# Side-chain swaps in a minibinder for a cupin domain protein

The target is a cupin domain protein from Pseudomonadota.

Target sequence: MAAAFAVALTFILPVAHAHDAGEETVTPVMKQDIPQNAGDHVLLATVNYAPGQASKAHLHAGPIFAYVLEGHVTSQLGDGPLKTYGPGENWYEPPGTHHTVSRNASDTESAKLLVFAIVDGANPIKQPLPAQ

Starting binder sequence: GNNIDLSGLTEKQQKALLAFFLAGQISVRDHIKEIDAQIAEAKKSGASKEEIEALKAEKKGIKKTLKILKIFAKATEEQLKKNQ

Predicted starting complex, target first:
């Protein structure tokens, strides 16, 4: 039951109060071992963003596939374009991609993603970006 | 493994998963095409054998990802058939 996707508090000293709606909720759906690659596995999870919620910037060592089930999510990979995705839309995060922005696009409605990750058992699924 | 169990999900969730795994395959195939283009450009520009082999190794890893997506798409299709 430990939340595999521990999320650090994003609360910044007073200046950031307007955007401190907290971080997303991750609900595991399935873990499936990959027998041909000892230690590797698939994780399937839902990710819920309450109104105004955002993830801290992070990276994934393995590939990530995201699909919007409900609402709208704004996402940026690396220094690429900031895009807002609605229901039925999806994106792919190649291995090692920096997920620099991930947030609910709405301050009034929730958003929900389906996330499929291929995880090397030696690496945590979500890692903080390197300092700097 | 072979015994992927999706029966605990609602049919609506299973349909979304199928669309998801199929969309993921398209994205990964596009990524493979991009790597193929990078390999072709590297050869044209006289890149070292080592640089070209690194791109080929990256492609191989991405092809494994495609295989996994296909396996899950098939498992999802089979689950949807069982619901009927």
């Amino acid at each position: 039951m430990a939340a595999a996707f521990a999320v650090a508090l994003t609360f910044i000293l007073p200046v950031a109060h307007a955007h401190d709606a907290g971080e997303e909720t991750v609900t595991p759906v399935m873990k499936q071992d990959i027998p041909q690659n000892a230690g590797d596995h698939v994780l399937l999870a839902t990710v819920n963003y309450a109104p105004g919620q955002a993830s801290k910037a992070h990276l994934h060592a393995g590939p990530i596939f995201a699909y919007v089930l409900e609402g709208h999510v704004t996402s940026q990979l690396g220094d690429g374009p900031l895009k807002t995705y609605g229901p039925g839309e999806n994106w792919y995060e190649p291995p090692g991609t920096h997920h620099t922005v991930s947030r609910n696009a709405s301050d009034t409605e929730s958003a929900k993603l389906l996330v499929f990750a291929i995880v090397d058992g030696a690496n945590p699924i979500k890692q903080p970006l390197p300092a700097q | 493994g072979n015994n992927i169990d999706l029966s605990g999900l609602t049919e609506k969730q299973q349909k979304a998963l199928l669309a998801f795994f199929l969309a993921g395959q398209i994205s990964v195939r596009d990524h493979i095409k991009e790597i193929d283009a990078q390999i072709a450009e590297a050869k044209k520009s006289g890149a070292s054998k080592e640089e070209i082999e690194a791109l080929k190794a990256e492609k191989k890893g991405i092809k494994k990802t495609l295989k996994i997506l296909k396996i899950f798409a098939k498992a999802t299709e089979e689950q949807l058939k069982k619901n009927q």

Every structure and outcome here comes from computational prediction, and none from a binding measurement.

## The binder's N-terminal loop

What happens when the binder's loop is changed from leucine 6 to isoleucine?

The variant ranks about the same, so the parent sequence, meaning the best design so far, stays as it is. Leu6 rests against the target's Met30, whereas Ile6, which branches closer to the backbone, only grazes it. Close packing here seems to count for little.

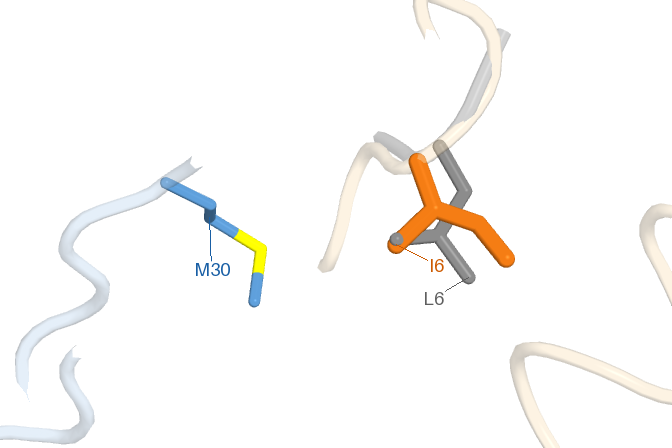
Leucine 6 to isoleucine beside the target's Met30, with the old side chain in gray, the new one in orange and target residues in blue. These views use one predicted model apiece and draw its polar contacts as dashes; the text counts only contacts that most of the models share.

## Helix 2 and the surface it faces

How does threonine 65 to leucine, in the binder's second helix, compare with the parent sequence?

It ranks worse and is dropped. Thr65 fits against the target's Pro63, Phe65 and Ile118, but with leucine the binder has no reliably predicted placement. Although these neighbors are hydrophobic, the space between them may be too tight for a longer side chain.

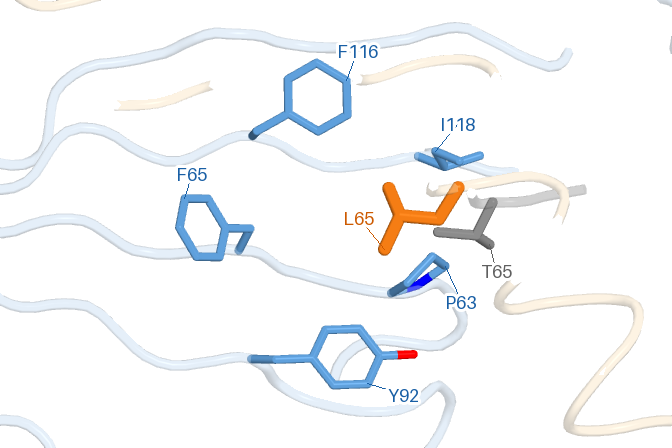
Threonine 65 to leucine among the target's Pro63, Phe65, Tyr92, Phe116 and Ile118.

What follows from pairing isoleucine 68 to valine with leucine 69 to phenylalanine on the same helix?

The pair ranks worse, and neither swap is kept. In the parent sequence, Ile68 meets the target's Ile34, Phe116 and Ile118, while Leu69 lies against the target's Phe65 and Phe116. The variant's docking is uncertain. Shrinking one side chain and enlarging the next may upset a fitted surface, but their effects cannot be separated.

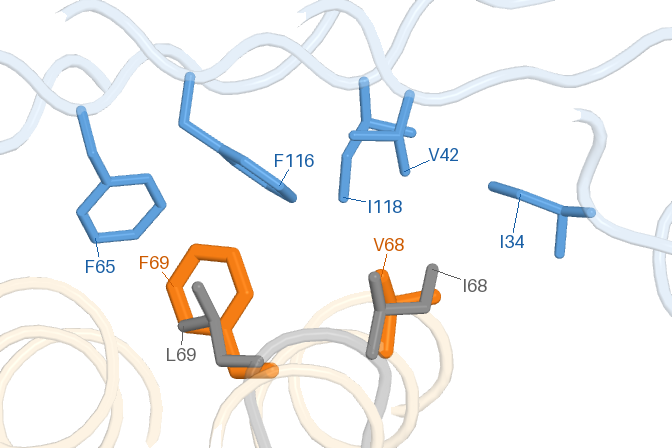
Isoleucine 68 to valine and leucine 69 to phenylalanine, with the target's Ile34, Val42, Phe65, Phe116 and Ile118.

Does swapping the binder's lysine 67 to histidine matter?

The ranking hardly moves, and lysine stays. Both side chains merely brush the target's Gln36, which suggests that this position lies at the rim of the interface.

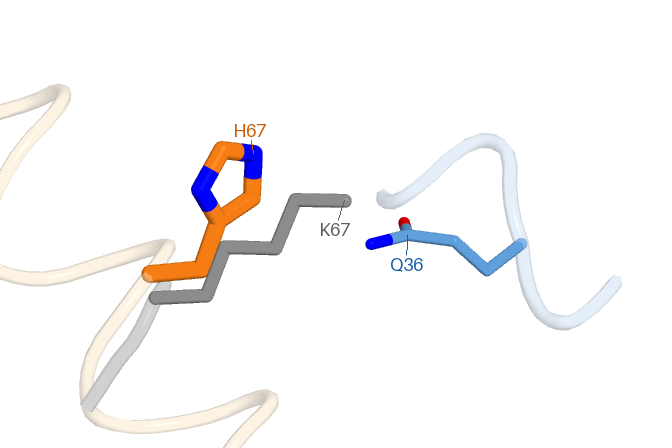
Lysine 67 to histidine near the target's Gln36.

And lysine 67 to glutamine?

This variant also ranks level with the parent sequence and is not adopted. The faint touch on the target's Gln36 gives way to no lasting contact, while elsewhere the binder's Ile4 picks up the target's Met30. A positive charge at position 67 appears dispensable.

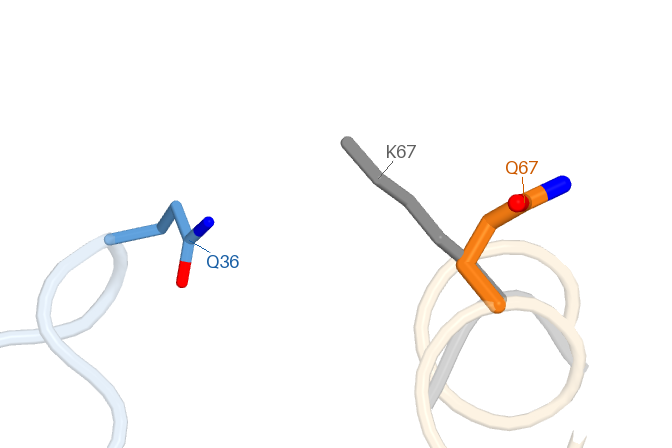
Lysine 67 to glutamine near the target's Gln36.

What does the binder's leucine 69 to methionine do on its own?

It ranks worse, so leucine remains. Leu69 sits against the rings of the target's Phe65 and Phe116, and with methionine the model cannot settle on a bound arrangement. Both side chains are hydrophobic and similar in size, so leucine's branched, less flexible shape is probably what suits these rings.

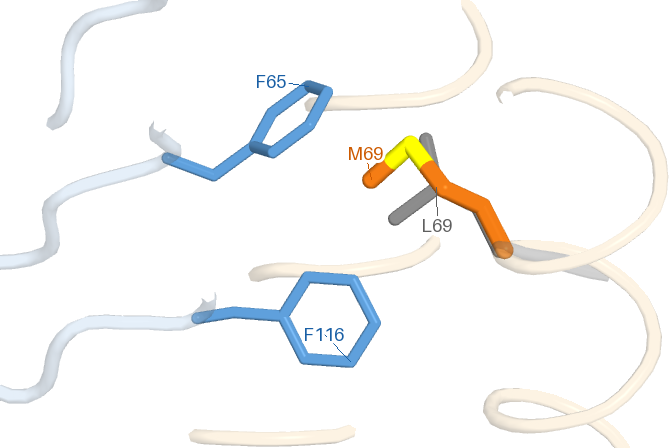
Leucine 69 to methionine beside the target's Phe65 and Phe116.

Back at binder position 65, how does threonine 65 to asparagine fare?

The two rank about equally, and threonine is retained. Asn65 still meets the target's Pro63 and Ile118 but loses Phe65. Since leucine ranks worse here, the position seems to prefer a compact, polar side chain despite its nonpolar surroundings.

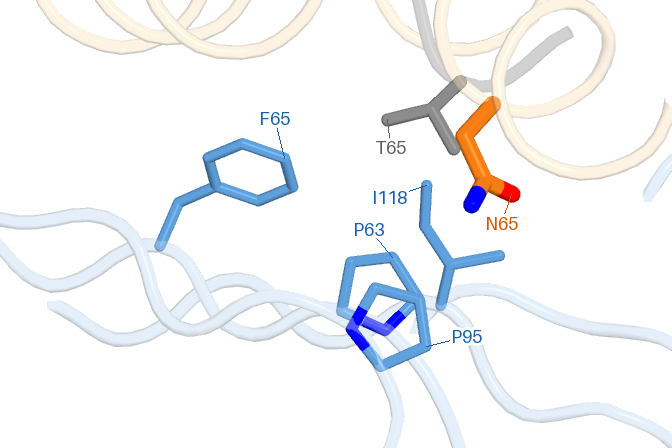
Threonine 65 to asparagine with the target's Pro63, Phe65, Pro95 and Ile118.

Where does a helix 2 variant with isoleucine 62 to tryptophan and leucine 69 to isoleucine rank?

It ranks worse and is set aside. Beforehand, the binder's Ile62 just reaches the target's Tyr92, and its Leu69 contacts the target's Phe65 and Phe116. Afterward, the complex is too uncertain to interpret. Tryptophan's bulk, the shifted branch at position 69, or both could be responsible.

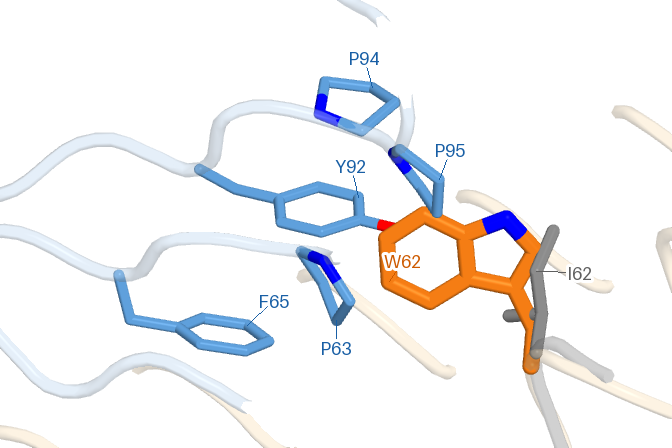
Isoleucine 62 to tryptophan, with the variant overlaid on the parent's pose, near the target's Pro63, Phe65, Tyr92, Pro94 and Pro95.

## Both helices across the target's strands

In the binder's first helix, what is the effect of alanine 16 to asparagine?

This variant ranks better and becomes the parent sequence. Both residues lie against the target's Tyr67. The larger amide side chain may cover the tyrosine more fully, but no new hydrogen bond appears, and the contacts alone do not explain the gain.

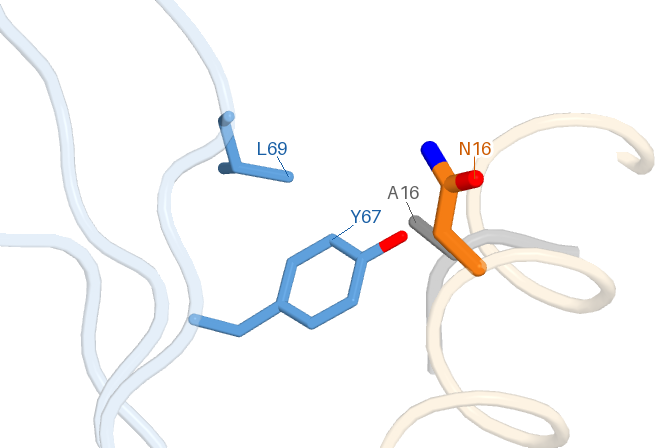
Alanine 16 to asparagine beside the target's Tyr67 and Leu69.

One residue along, what comes of leucine 17 to valine?

Valine ranks worse, so leucine stays. Either side chain contacts the target's Leu44 and Leu114. With the partners unchanged, a plausible reading is that the shorter valine fills this hydrophobic patch less well. Valine is also generally less favorable in a helix.

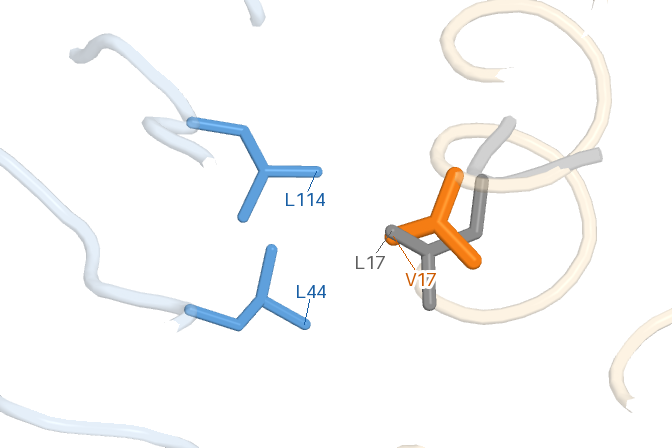
Leucine 17 to valine against the target's Leu44 and Leu114.

How does helix 2 respond to threonine 65 to methionine together with isoleucine 68 to leucine?

The result ranks far worse, and both swaps are discarded. Thr65 in the parent sequence touches the target's Pro63, Phe65 and Ile118, and Ile68 touches the target's Ile34, Phe116 and Ile118. The variant yields no trustworthy complex. Crowding by methionine would fit the earlier result with leucine at position 65, though the change at 68 may contribute too.

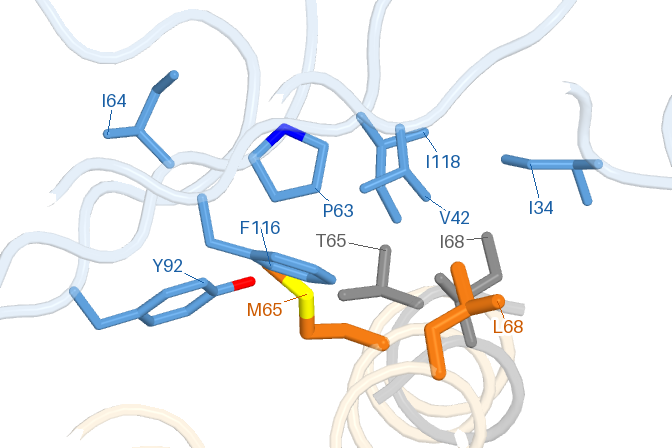
Threonine 65 to methionine and isoleucine 68 to leucine, with target residues including Ile34, Pro63, Phe116 and Ile118.

What does adding a methyl group to helix 1, through serine 27 to threonine, do?

It makes the design rank far worse, and serine is kept. Ser27 lies against the target's Tyr92, but with threonine the binder's position becomes uncertain. There may be too little room beside the ring for a branched side chain.

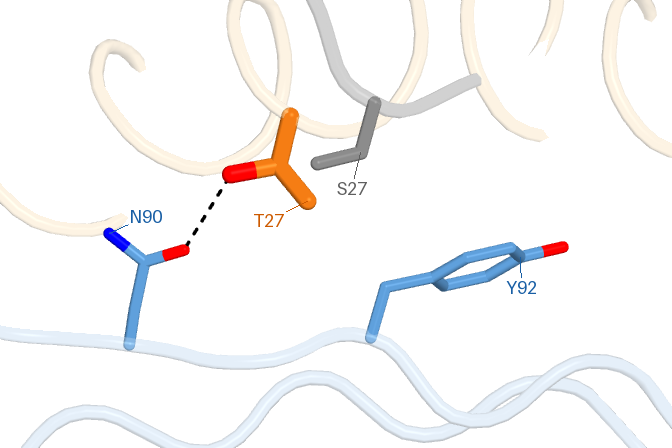
Serine 27 to threonine near the target's Asn90 and Tyr92.

What if isoleucine 4 to alanine in the binder's loop accompanies valine 28 to leucine in helix 1?

This combination ranks far worse and goes no further. In the parent sequence, Ile4 leans on the target's Gln32, and Val28 nestles against the target's Phe65 and Tyr92. No dependable contacts can be read for the variant. Lost loop packing and crowding at the aromatic rings are both possible causes.

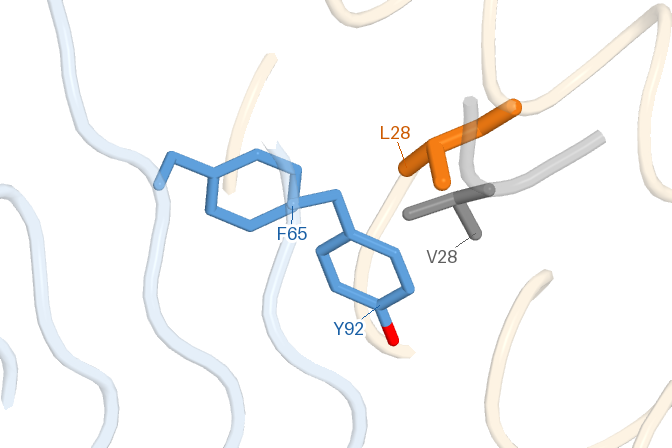
Valine 28 to leucine beside the target's Phe65 and Tyr92.

Farther along helix 1, how does histidine 31 to isoleucine rank?

Far worse, leaving the parent sequence unchanged. His31 forms a hydrogen bond with the target's Tyr92 and presses against that residue and Pro94. The isoleucine variant cannot be placed with any certainty. Its side chain offers neither a hydrogen-bonding group nor a flat ring, and either loss could matter.

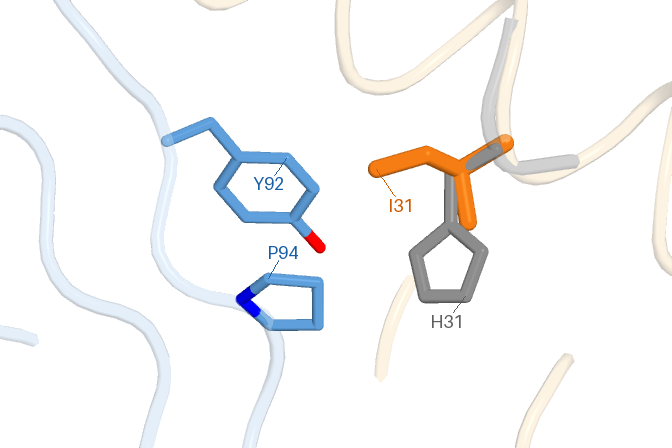
Histidine 31 to isoleucine, with the variant overlaid on the parent's pose, beside the target's Tyr92 and Pro94.

What is the outcome of phenylalanine 20 to isoleucine in the same helix?

The variant ranks far better and takes over as the parent sequence, carrying Asn16 with it. Phe20 spreads over the target's Phe65, Ala66, Tyr67, Leu114 and Phe116, of which Ile20 keeps Phe65, Tyr67 and Leu114.

Elsewhere, the binder's Asp5 gains a backbone hydrogen bond to the target's Gln32, and the binder's Leu9 reaches the target's Leu44. Binder residues Ile4 and Ile68 let go of target residues Gln32 and Phe116, respectively. These scattered changes suggest that a smaller hydrophobic side chain lets the whole binder seat differently.

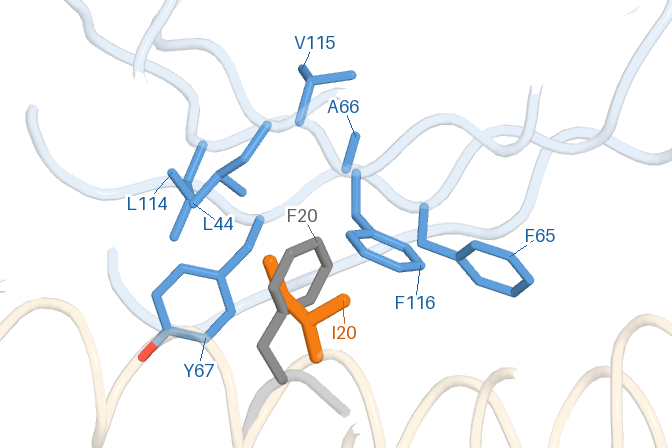
Phenylalanine 20 to isoleucine over target residues including Phe65, Ala66, Tyr67, Leu114 and Phe116.

## The loop and the helical face

Does aspartate 5 to serine, in the binder's loop, change the ranking?

Not appreciably, so aspartate stays. Ser5 preserves the backbone hydrogen bond to the target's Gln32, and the binder's Leu9 adds a contact with the target's Met30. A bond made through the backbone need not depend on the side chain, which may explain the tolerance.

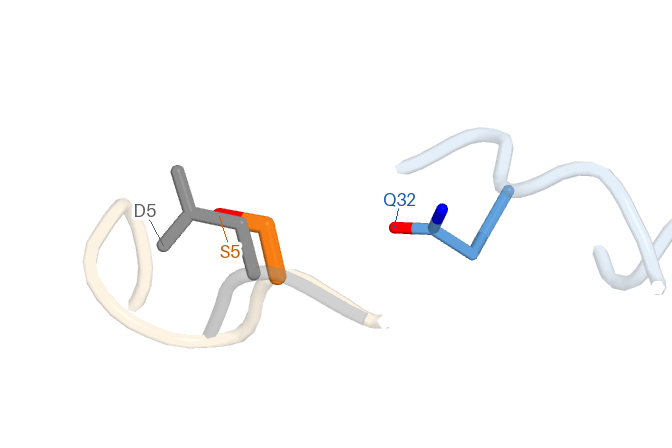
Aspartate 5 to serine beside the target's Gln32.

What about aspartate 5 to histidine combined with leucine 17 to lysine in helix 1?

Together they rank far worse and are rejected. His5 loses the backbone hydrogen bond to the target's Gln32 and finds no stable partner. Lys17 still touches the target's Leu44, as leucine does, but the binder's Leu9 no longer reaches it. New contacts form from the binder's Ile20 to the target's Ala66 and Val115, and from the binder's Phe72 to the target's Met30. Placing a charge on a hydrophobic patch is probably costly, but that cost cannot be separated from the lost bond.

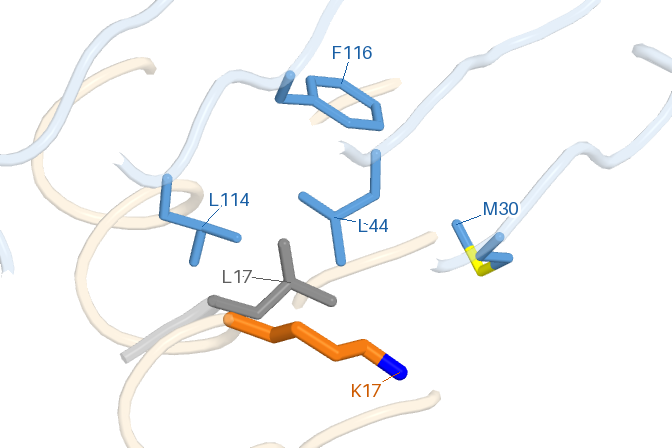
Leucine 17 to lysine among the target's Met30, Leu44, Leu114 and Phe116.

How does alanine 23 to tyrosine in helix 1 compare?

It ranks about even with the parent sequence, which keeps alanine. Ala23 scarcely reaches the target's Asn90, while Tyr23 lies against it. There seems to be room for a ring here, but little to gain from covering this polar residue.

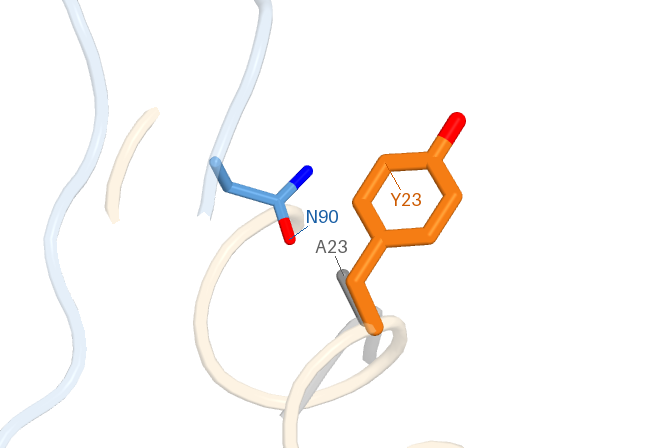
Alanine 23 to tyrosine beside the target's Asn90.

What results from phenylalanine 21 to threonine in helix 1, along with isoleucine 62 to threonine in helix 2?

The variant ranks better, and both swaps are carried forward. Thr21 keeps phenylalanine's contact with the target's Phe116. Ile62 rests on the target's Pro95 in this parent sequence, whereas Thr62 only skims the target's Tyr92.

Binder residues Ile4, Leu9 and Leu17 gain contacts with the target's Gln32, Met30 and Phe116, respectively. Binder residues Leu6, Leu9 and Asn16 lose theirs with the target's Met30, Leu44 and Tyr67. Reduced bulk may again let the binder shift, though neither swap can be credited alone.

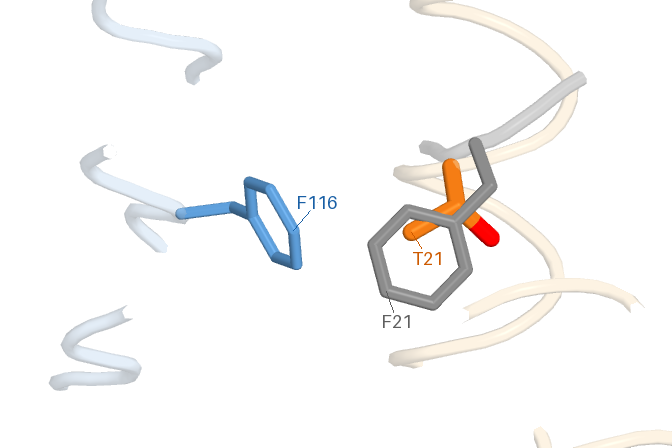
Phenylalanine 21 to threonine beside the target's Phe116.

## The interface as a whole

The best design combines alanine 16 to asparagine, phenylalanine 20 to isoleucine, phenylalanine 21 to threonine and isoleucine 62 to threonine. It ranks far better than the starting binder, and its interface is predicted with confidence.

Best binder sequence: GNNIDLSGLTEKQQKNLLAITLAGQISVRDHIKEIDAQIAEAKKSGASKEEIEALKAEKKGTKKTLKILKIFAKATEEQLKKNQ

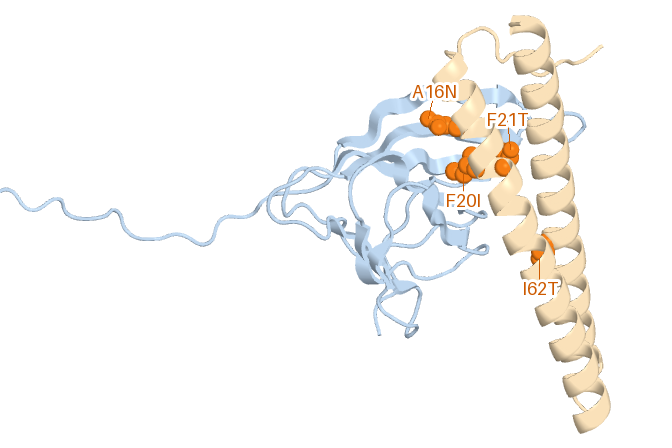
The whole final complex, with the target in pale blue, the binder in pale orange and side chains that differ from the start as orange spheres.

The predictions favor a binder that covers the target's hydrophobic strands with medium-sized aliphatic side chains. In the final complex, the binder's Ile20 spans the target's Phe65 to Tyr67 and Leu114 to Phe116, where it is much preferred to phenylalanine. Leucine is favored over valine at binder position 17, against the target's Leu44 and Phe116, and over methionine at binder position 69, against the target's Phe65 and Phe116. The binder's Ile68 and Phe72 extend this surface, though neither is tested alone.

Around the target's Tyr92, the predictions favor a small serine at binder position 27 and a hydrogen-bonding histidine at 31, with Val28 alongside. Binder position 65 suits a compact threonine or asparagine. Asparagine outranks alanine at binder position 16, where it ends up against the target's Leu69, while the threonines at binder positions 21 and 62 are supported only as a pair. The final model also has backbone hydrogen bonds from the binder's Asn3 and Asp5 to the target's Gln32, and a salt bridge from the binder's Lys64 to the target's Asp40.

The swaps tried at binder positions 6, 23 and 67 make little difference. The predictions argue against branching at 27, isoleucine at 31, a long hydrophobic side chain at 65 and reshaping the leucines at 17 and 69. On the weaker evidence of paired swaps, they also discourage a charge at 17 and extra bulk at 28.